Antibody substitutions against a VRR-NUC domain-containing protein

The target is a VRR-NUC domain-containing protein: MREKFIEKKLVSAVKKQGGLCPKFATPGFDGMPDRIILMPKGRIAFAELKAKGKKPRPLQLSRHRLLRNLGFKVYVIDDAMQIGGVLDDI

The starting design is an antibody Fv: VH: QVQLVQSGAEVKKPGSSVKVSCKASGGTFDDIVISWVRQAPGQGLEYLGWIRISNGATKYNEKFKGRVTITADKSTSTAYMELSSLRSEDTAVYYCARGYVSKGKLWSGRYWGQGTMVTVSS VL: DVVMTQSPLSLPVTLGQPASISCRSSQSLLDSDGQNWLYWFQQRPGQSPRRLIYKGSYRSSGVPDRFSGSGSGTDFTLKISRVEAEDVGVYYCMQGFKSLATFGQGTKLEIK

The site includes the target's last helix, where G84 and G85 lie beside acidic D88 and D89. It continues over a strand from V74 to V76, neighbouring loops with K73, D78 and D79, and a helix bearing L61, R65 and R68. Target residues have no prefix, while H: and L: mark the antibody's heavy and light chains, each numbered sequentially. All structures and binding effects here are computed, so they are plausible estimates rather than measurements.

1. Q: H:R110, in CDR-H3, hydrogen bonds to the backbone of D88. What does R to K at position H:110 do? A: Predicted affinity is about the same, and the starting design stays. Lysine keeps the hydrogen bond and rests against D88, while H:Y100 loses its packing there. Either basic side chain seems able to serve.

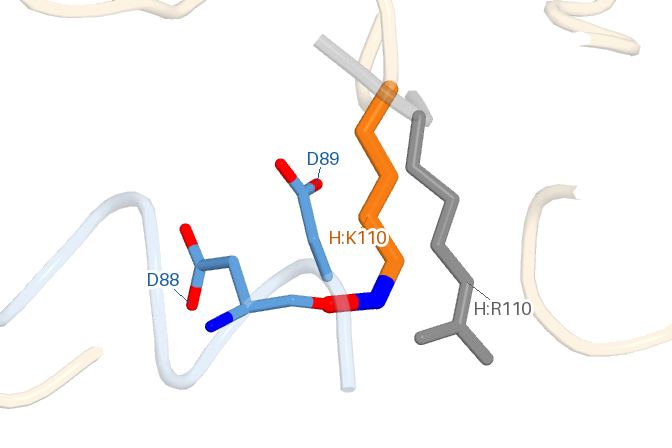
R to K at H:110 near D88 and D89, with the old side chain gray, the new one orange and target residues blue. The close-ups each come from a single predicted structure, whose polar contacts are dashed; a bond that most other predictions lack is treated as absent in the text.

2. Q: L:G34, in CDR-L1, hydrogen bonds to R68 through its backbone. What follows from G to E at position L:34? A: Predicted affinity increases, making this the best design so far. Glutamate keeps the backbone bond, packs against L61 and forms a salt bridge with R65. The gain probably comes from bringing a negative charge to this basic helix.

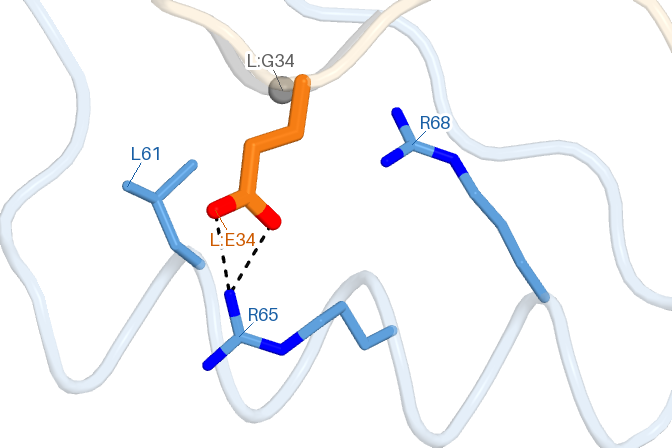
G to E at L:34, with L61, R65 and R68.

3. Q: In CDR-H3, H:R98 forms a salt bridge with D88, H:Y100 covers G84 and G85, and H:Y111 touches D88. What happens with R to N at position H:98, Y to N at H:100 and Y to K at H:111? A: The design is predicted to bind more weakly and is set aside. H:N98 only grazes D88, H:N100 hydrogen bonds to the M81 backbone, and H:K111 has no lasting contact. A looser hold on the helix may be responsible, but no single substitution can be blamed.

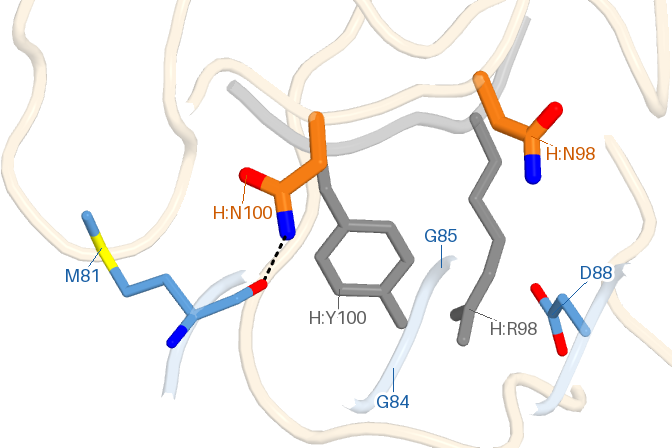
R to N at H:98 and Y to N at H:100, with M81, G84, G85 and D88.

4. Q: L:E34 contacts L61, R65 and R68. How does E to R at position L:34 fare? A: Predicted affinity decreases sharply, so glutamate stays. Arginine finds no stable partner, and neighbouring L:D33 loses its packing against P56 and V76. The reversed charge removes the salt bridge and is probably repelled by R65 and R68.

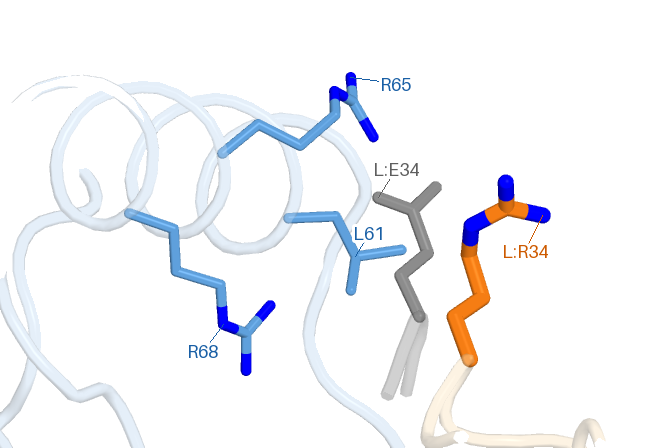
E to R at L:34, with L61, R65 and R68.

5. Q: L:K55, in CDR-L2, only brushes Y75. What does K to Y at position L:55 do? A: Binding is predicted to be much weaker, and lysine is kept. Tyrosine makes no lasting contact, while the bond from H:R110 to D88 and the packing of L:Y54 against K73 disappear. The effect may be indirect, since lysine's slight contact does not explain so large a drop.

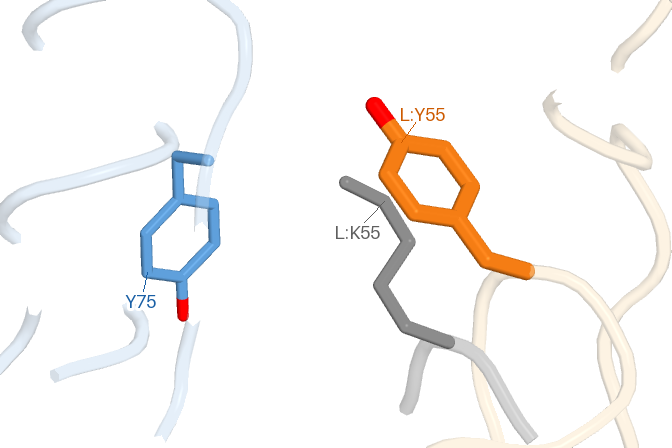
K to Y at L:55, with Y75.

6. Q: L:E34 lies against L61, pairs with R65 and bonds to R68 through its backbone. What about E to W at position L:34? A: This design is predicted to bind far more weakly and is dropped. Tryptophan still touches L61 but loses both arginines. Hydrophobic bulk apparently cannot replace the matching charge.

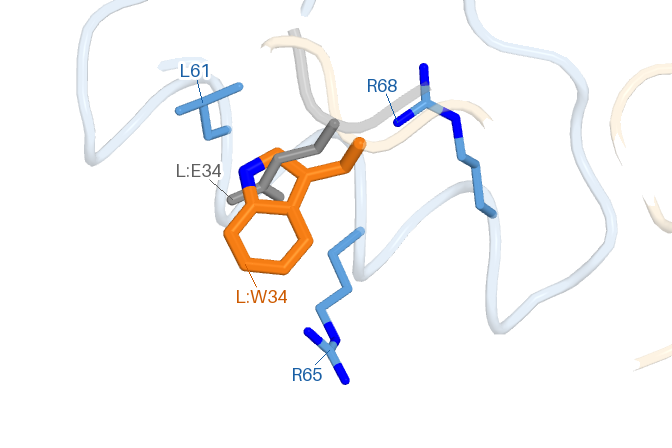
E to W at L:34, with L61, R65 and R68.

7. Q: H:K103, in CDR-H3, packs against D78 and forms a salt bridge with it. What follows from K to S at position H:103? A: Predicted affinity hardly changes, and lysine stays. Serine only skims K52, D78, D79 and Q82. The salt bridge seems to add little, perhaps because pairing charges costs them favorable contact with water.

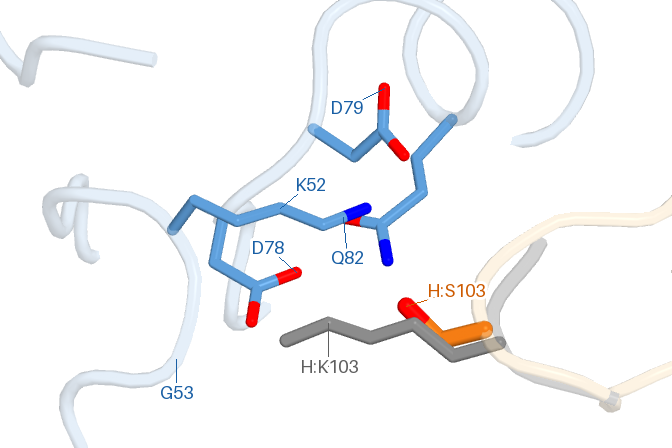
K to S at H:103, with K52, D78, D79 and Q82.

8. Q: H:R98 pairs with D88, H:Y100 covers G84 and G85, and L:D33 in CDR-L1 touches P56 and V76. What happens with R to G at position H:98, Y to G at H:100 and D to N at L:33? A: Predicted affinity holds level, so design 2 remains the best so far. Neither glycine engages the target, L:N33 touches V76, and H:Y111 gains a hydrogen bond to D88. Removing a negative charge near D78 might offset the heavy-chain losses, though this design cannot separate the effects.

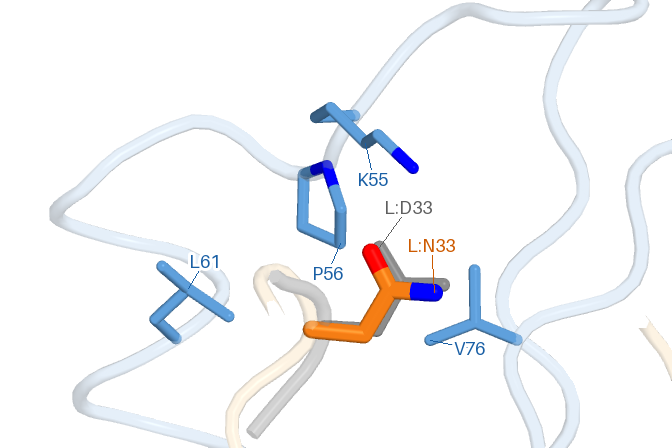
D to N at L:33, with the target's K55, P56, L61 and V76.

9. Q: L:S32, in CDR-L1, rests against the target's K55. What does S to L at position L:32 do? A: The design is predicted to bind about as tightly, and serine stays. Leucine touches the same lysine, so its extra carbons appear to find nothing new.

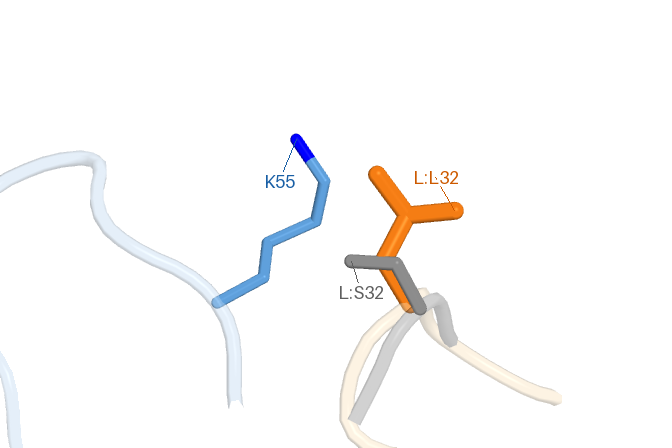
S to L at L:32, with the target's K55.

10. Q: With L:S32 still against the target's K55, how does S to W at position L:32 fare? A: Again predicted affinity is essentially unchanged, and serine is kept. Tryptophan reaches K55, P56 and V76, but L:D33 loses P56 and H:K103 loses its packing against D78. Gains and losses may cancel.

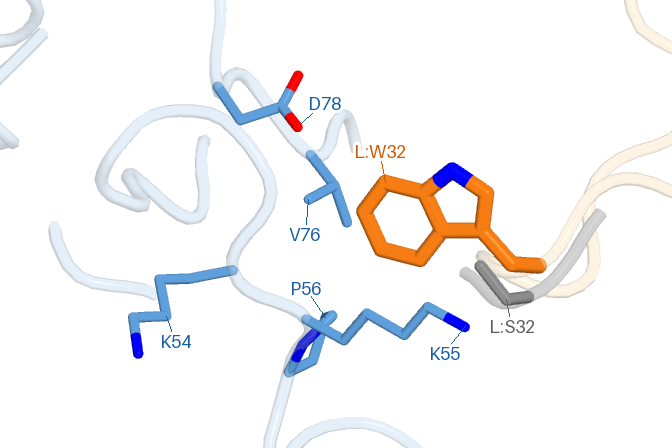
S to W at L:32, with the target's K55, P56 and V76.

11. Q: H:W107, in CDR-H3, lies against Q82 and G85. What follows from W to Y at position H:107? A: The design is predicted to bind more tightly and becomes the best so far. Tyrosine packs against G85 and V86, while L:K55 gains a salt bridge with D89 and L:R51 bonds to the D89 backbone. The smaller ring may let the light chain settle around that aspartate.

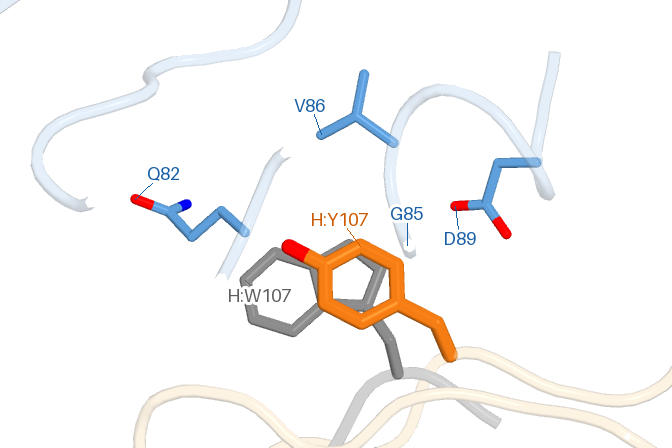
W to Y at H:107, with Q82, G85, V86 and D89.

12. Q: L:Y58, in CDR-L2, packs against K73 and hydrogen bonds to R68 and the V74 backbone. What does Y to I at position L:58 do? A: Predicted affinity decreases, so tyrosine stays. Isoleucine makes only glancing contact with K73, probably because it lacks both the ring's reach and its hydroxyl.

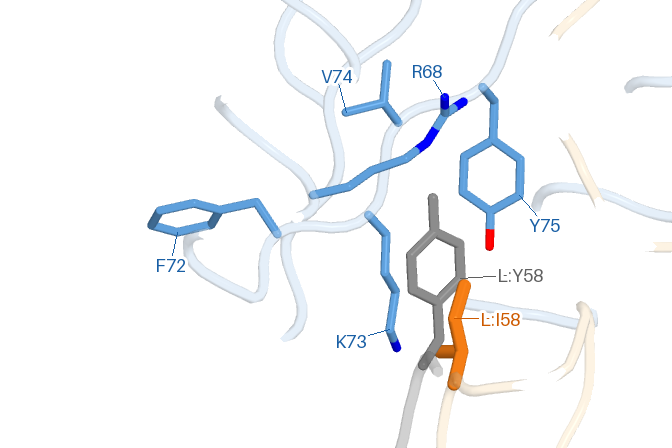
Y to I at L:58, with R68, K73 and V74.

13. Q: L:Y58 spans R68, K73 and V74. What about Y to P at position L:58? A: There is a large decrease in predicted affinity, and the substitution is dropped. Proline holds no stable contact with the target. Besides giving up tyrosine's interactions, it may distort the loop by restricting its backbone.

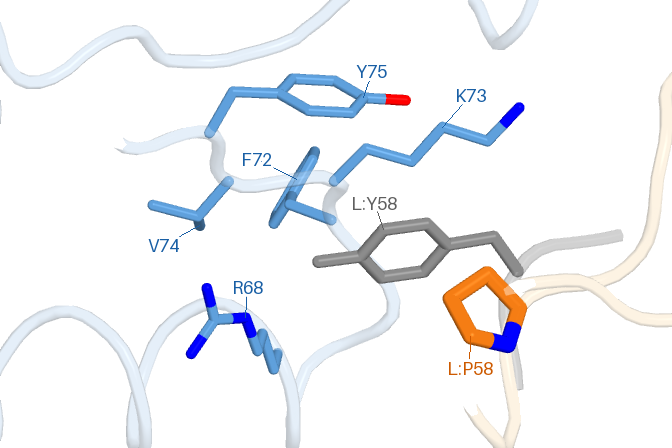
Y to P at L:58, with R68, K73 and V74.

14. Q: H:Y107 touches G85 and V86, H:R110 bonds to the D88 backbone near the like-charged R43, and L:D33 touches V76. What happens with Y to W at position H:107, R to K at H:110 and D to N at L:33? A: Predicted affinity increases greatly, and all three are carried forward. H:W107 packs against Y75, G85 and V86 and hydrogen bonds to D89. H:K110 keeps the backbone bond and lies against D88, while L:N33 keeps V76 and hydrogen bonds to D78. Replacing an acid beside D78 with a donor plausibly helps, but the credit belongs to the combination.

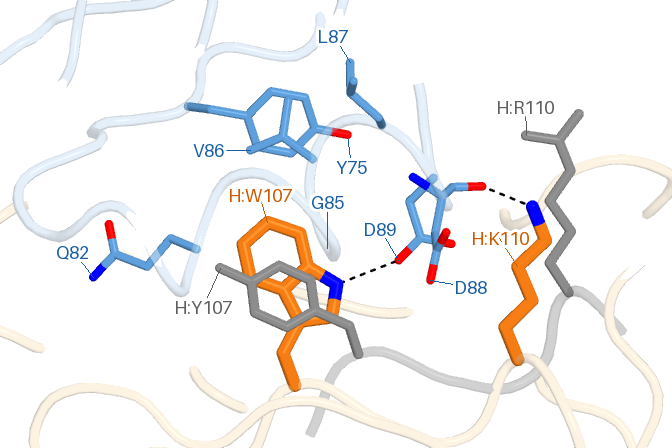
Y to W at H:107 and R to K at H:110, with Y75, G85, V86, D88 and D89.

15. Q: H:T28 in CDR-H1 hydrogen bonds to Q17, H:Y100 covers G84 and G85 and bonds to D88, and H:K103 pairs with D78. What follows from T to Y at position H:28, Y to G at H:100 and K to N at H:103? A: The design is predicted to bind more weakly, and none is kept. H:Y28 rests against Q17, H:G100 loses touch with the target, and H:N103 bonds to D78 while L:N33 ceases to. The missing ring or the changed bonding at D78 could each contribute.

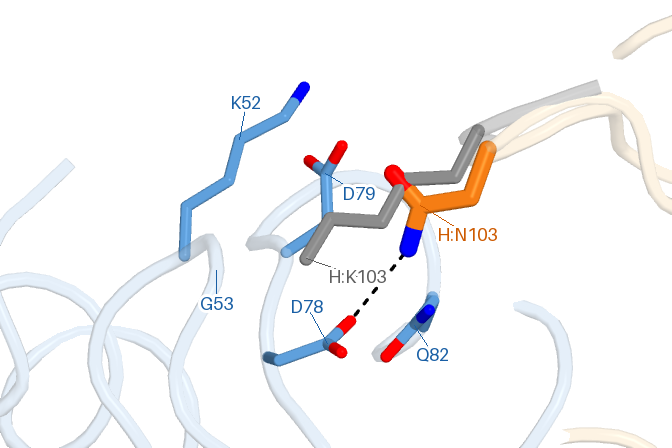
K to N at H:103, with D78, D79 and Q82.

16. Q: L:Y58 now packs against K73 and Y75 and bonds to R68 and the V74 backbone. How does Y to R at position L:58 fare? A: Predicted affinity decreases, and tyrosine stays. Arginine touches K73 and bonds to the F72 backbone but loses R68, V74 and Y75. As with isoleucine and proline, the lost hydrogen bonds probably matter, and a positive charge may suit this basic patch poorly.

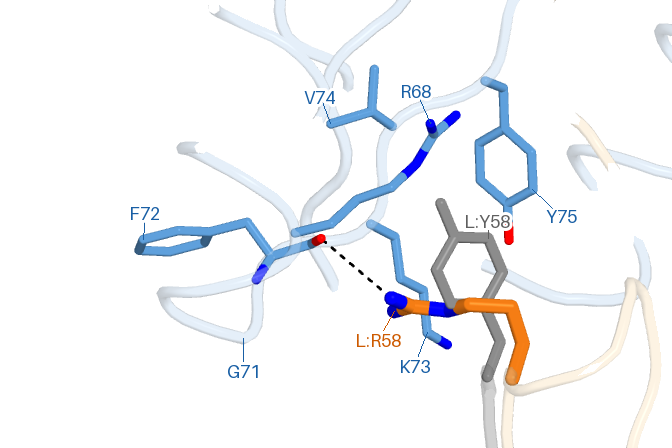
Y to R at L:58, with R68, F72, K73, V74 and Y75.

Design 14 is the best overall and is predicted to bind far more tightly than the start. It differs by R to K at H:110, D to N at L:33 and G to E at L:34, and its interface is modelled with confidence.

Its sequence is: VH: QVQLVQSGAEVKKPGSSVKVSCKASGGTFDDIVISWVRQAPGQGLEYLGWIRISNGATKYNEKFKGRVTITADKSTSTAYMELSSLRSEDTAVYYCARGYVSKGKLWSGKYWGQGTMVTVSS VL: DVVMTQSPLSLPVTLGQPASISCRSSQSLLDSNEQNWLYWFQQRPGQSPRRLIYKGSYRSSGVPDRFSGSGSGTDFTLKISRVEAEDVGVYYCMQGFKSLATFGQGTKLEIK

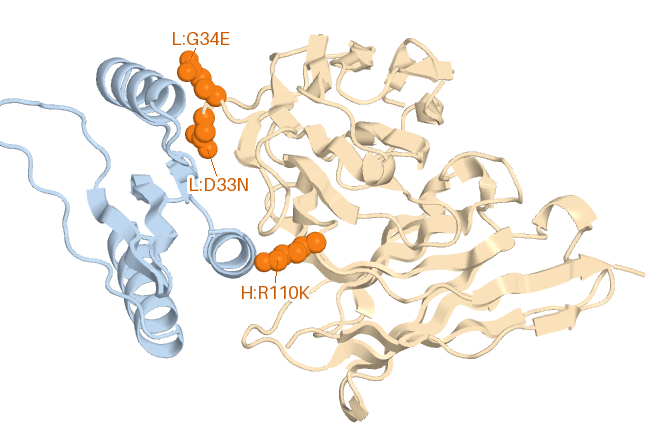
The whole final complex, with the target pale blue, the antibody pale orange and side chains that differ from the start as orange spheres.

Against this target, the predictions most clearly favor glutamate at L:34, facing R65, and tyrosine at L:58, reaching R68 and the V74 backbone. They also favor lysine over tyrosine at L:55. Neutral asparagine at L:33 appears to suit D78, although it is only tested in combinations.

On the target's last helix, the favored designs place an aromatic ring at H:107: tyrosine does better as a lone substitution, yet tryptophan belongs to the best combination. They also keep H:R98 and H:Y100, whose separate contributions are unresolved, and a basic residue at H:110. L:32 tolerates larger side chains, and H:103 tolerates serine. The predictions argue against positive charge or a bulky aromatic at L:34, and against giving up the ring and hydroxyl at L:58.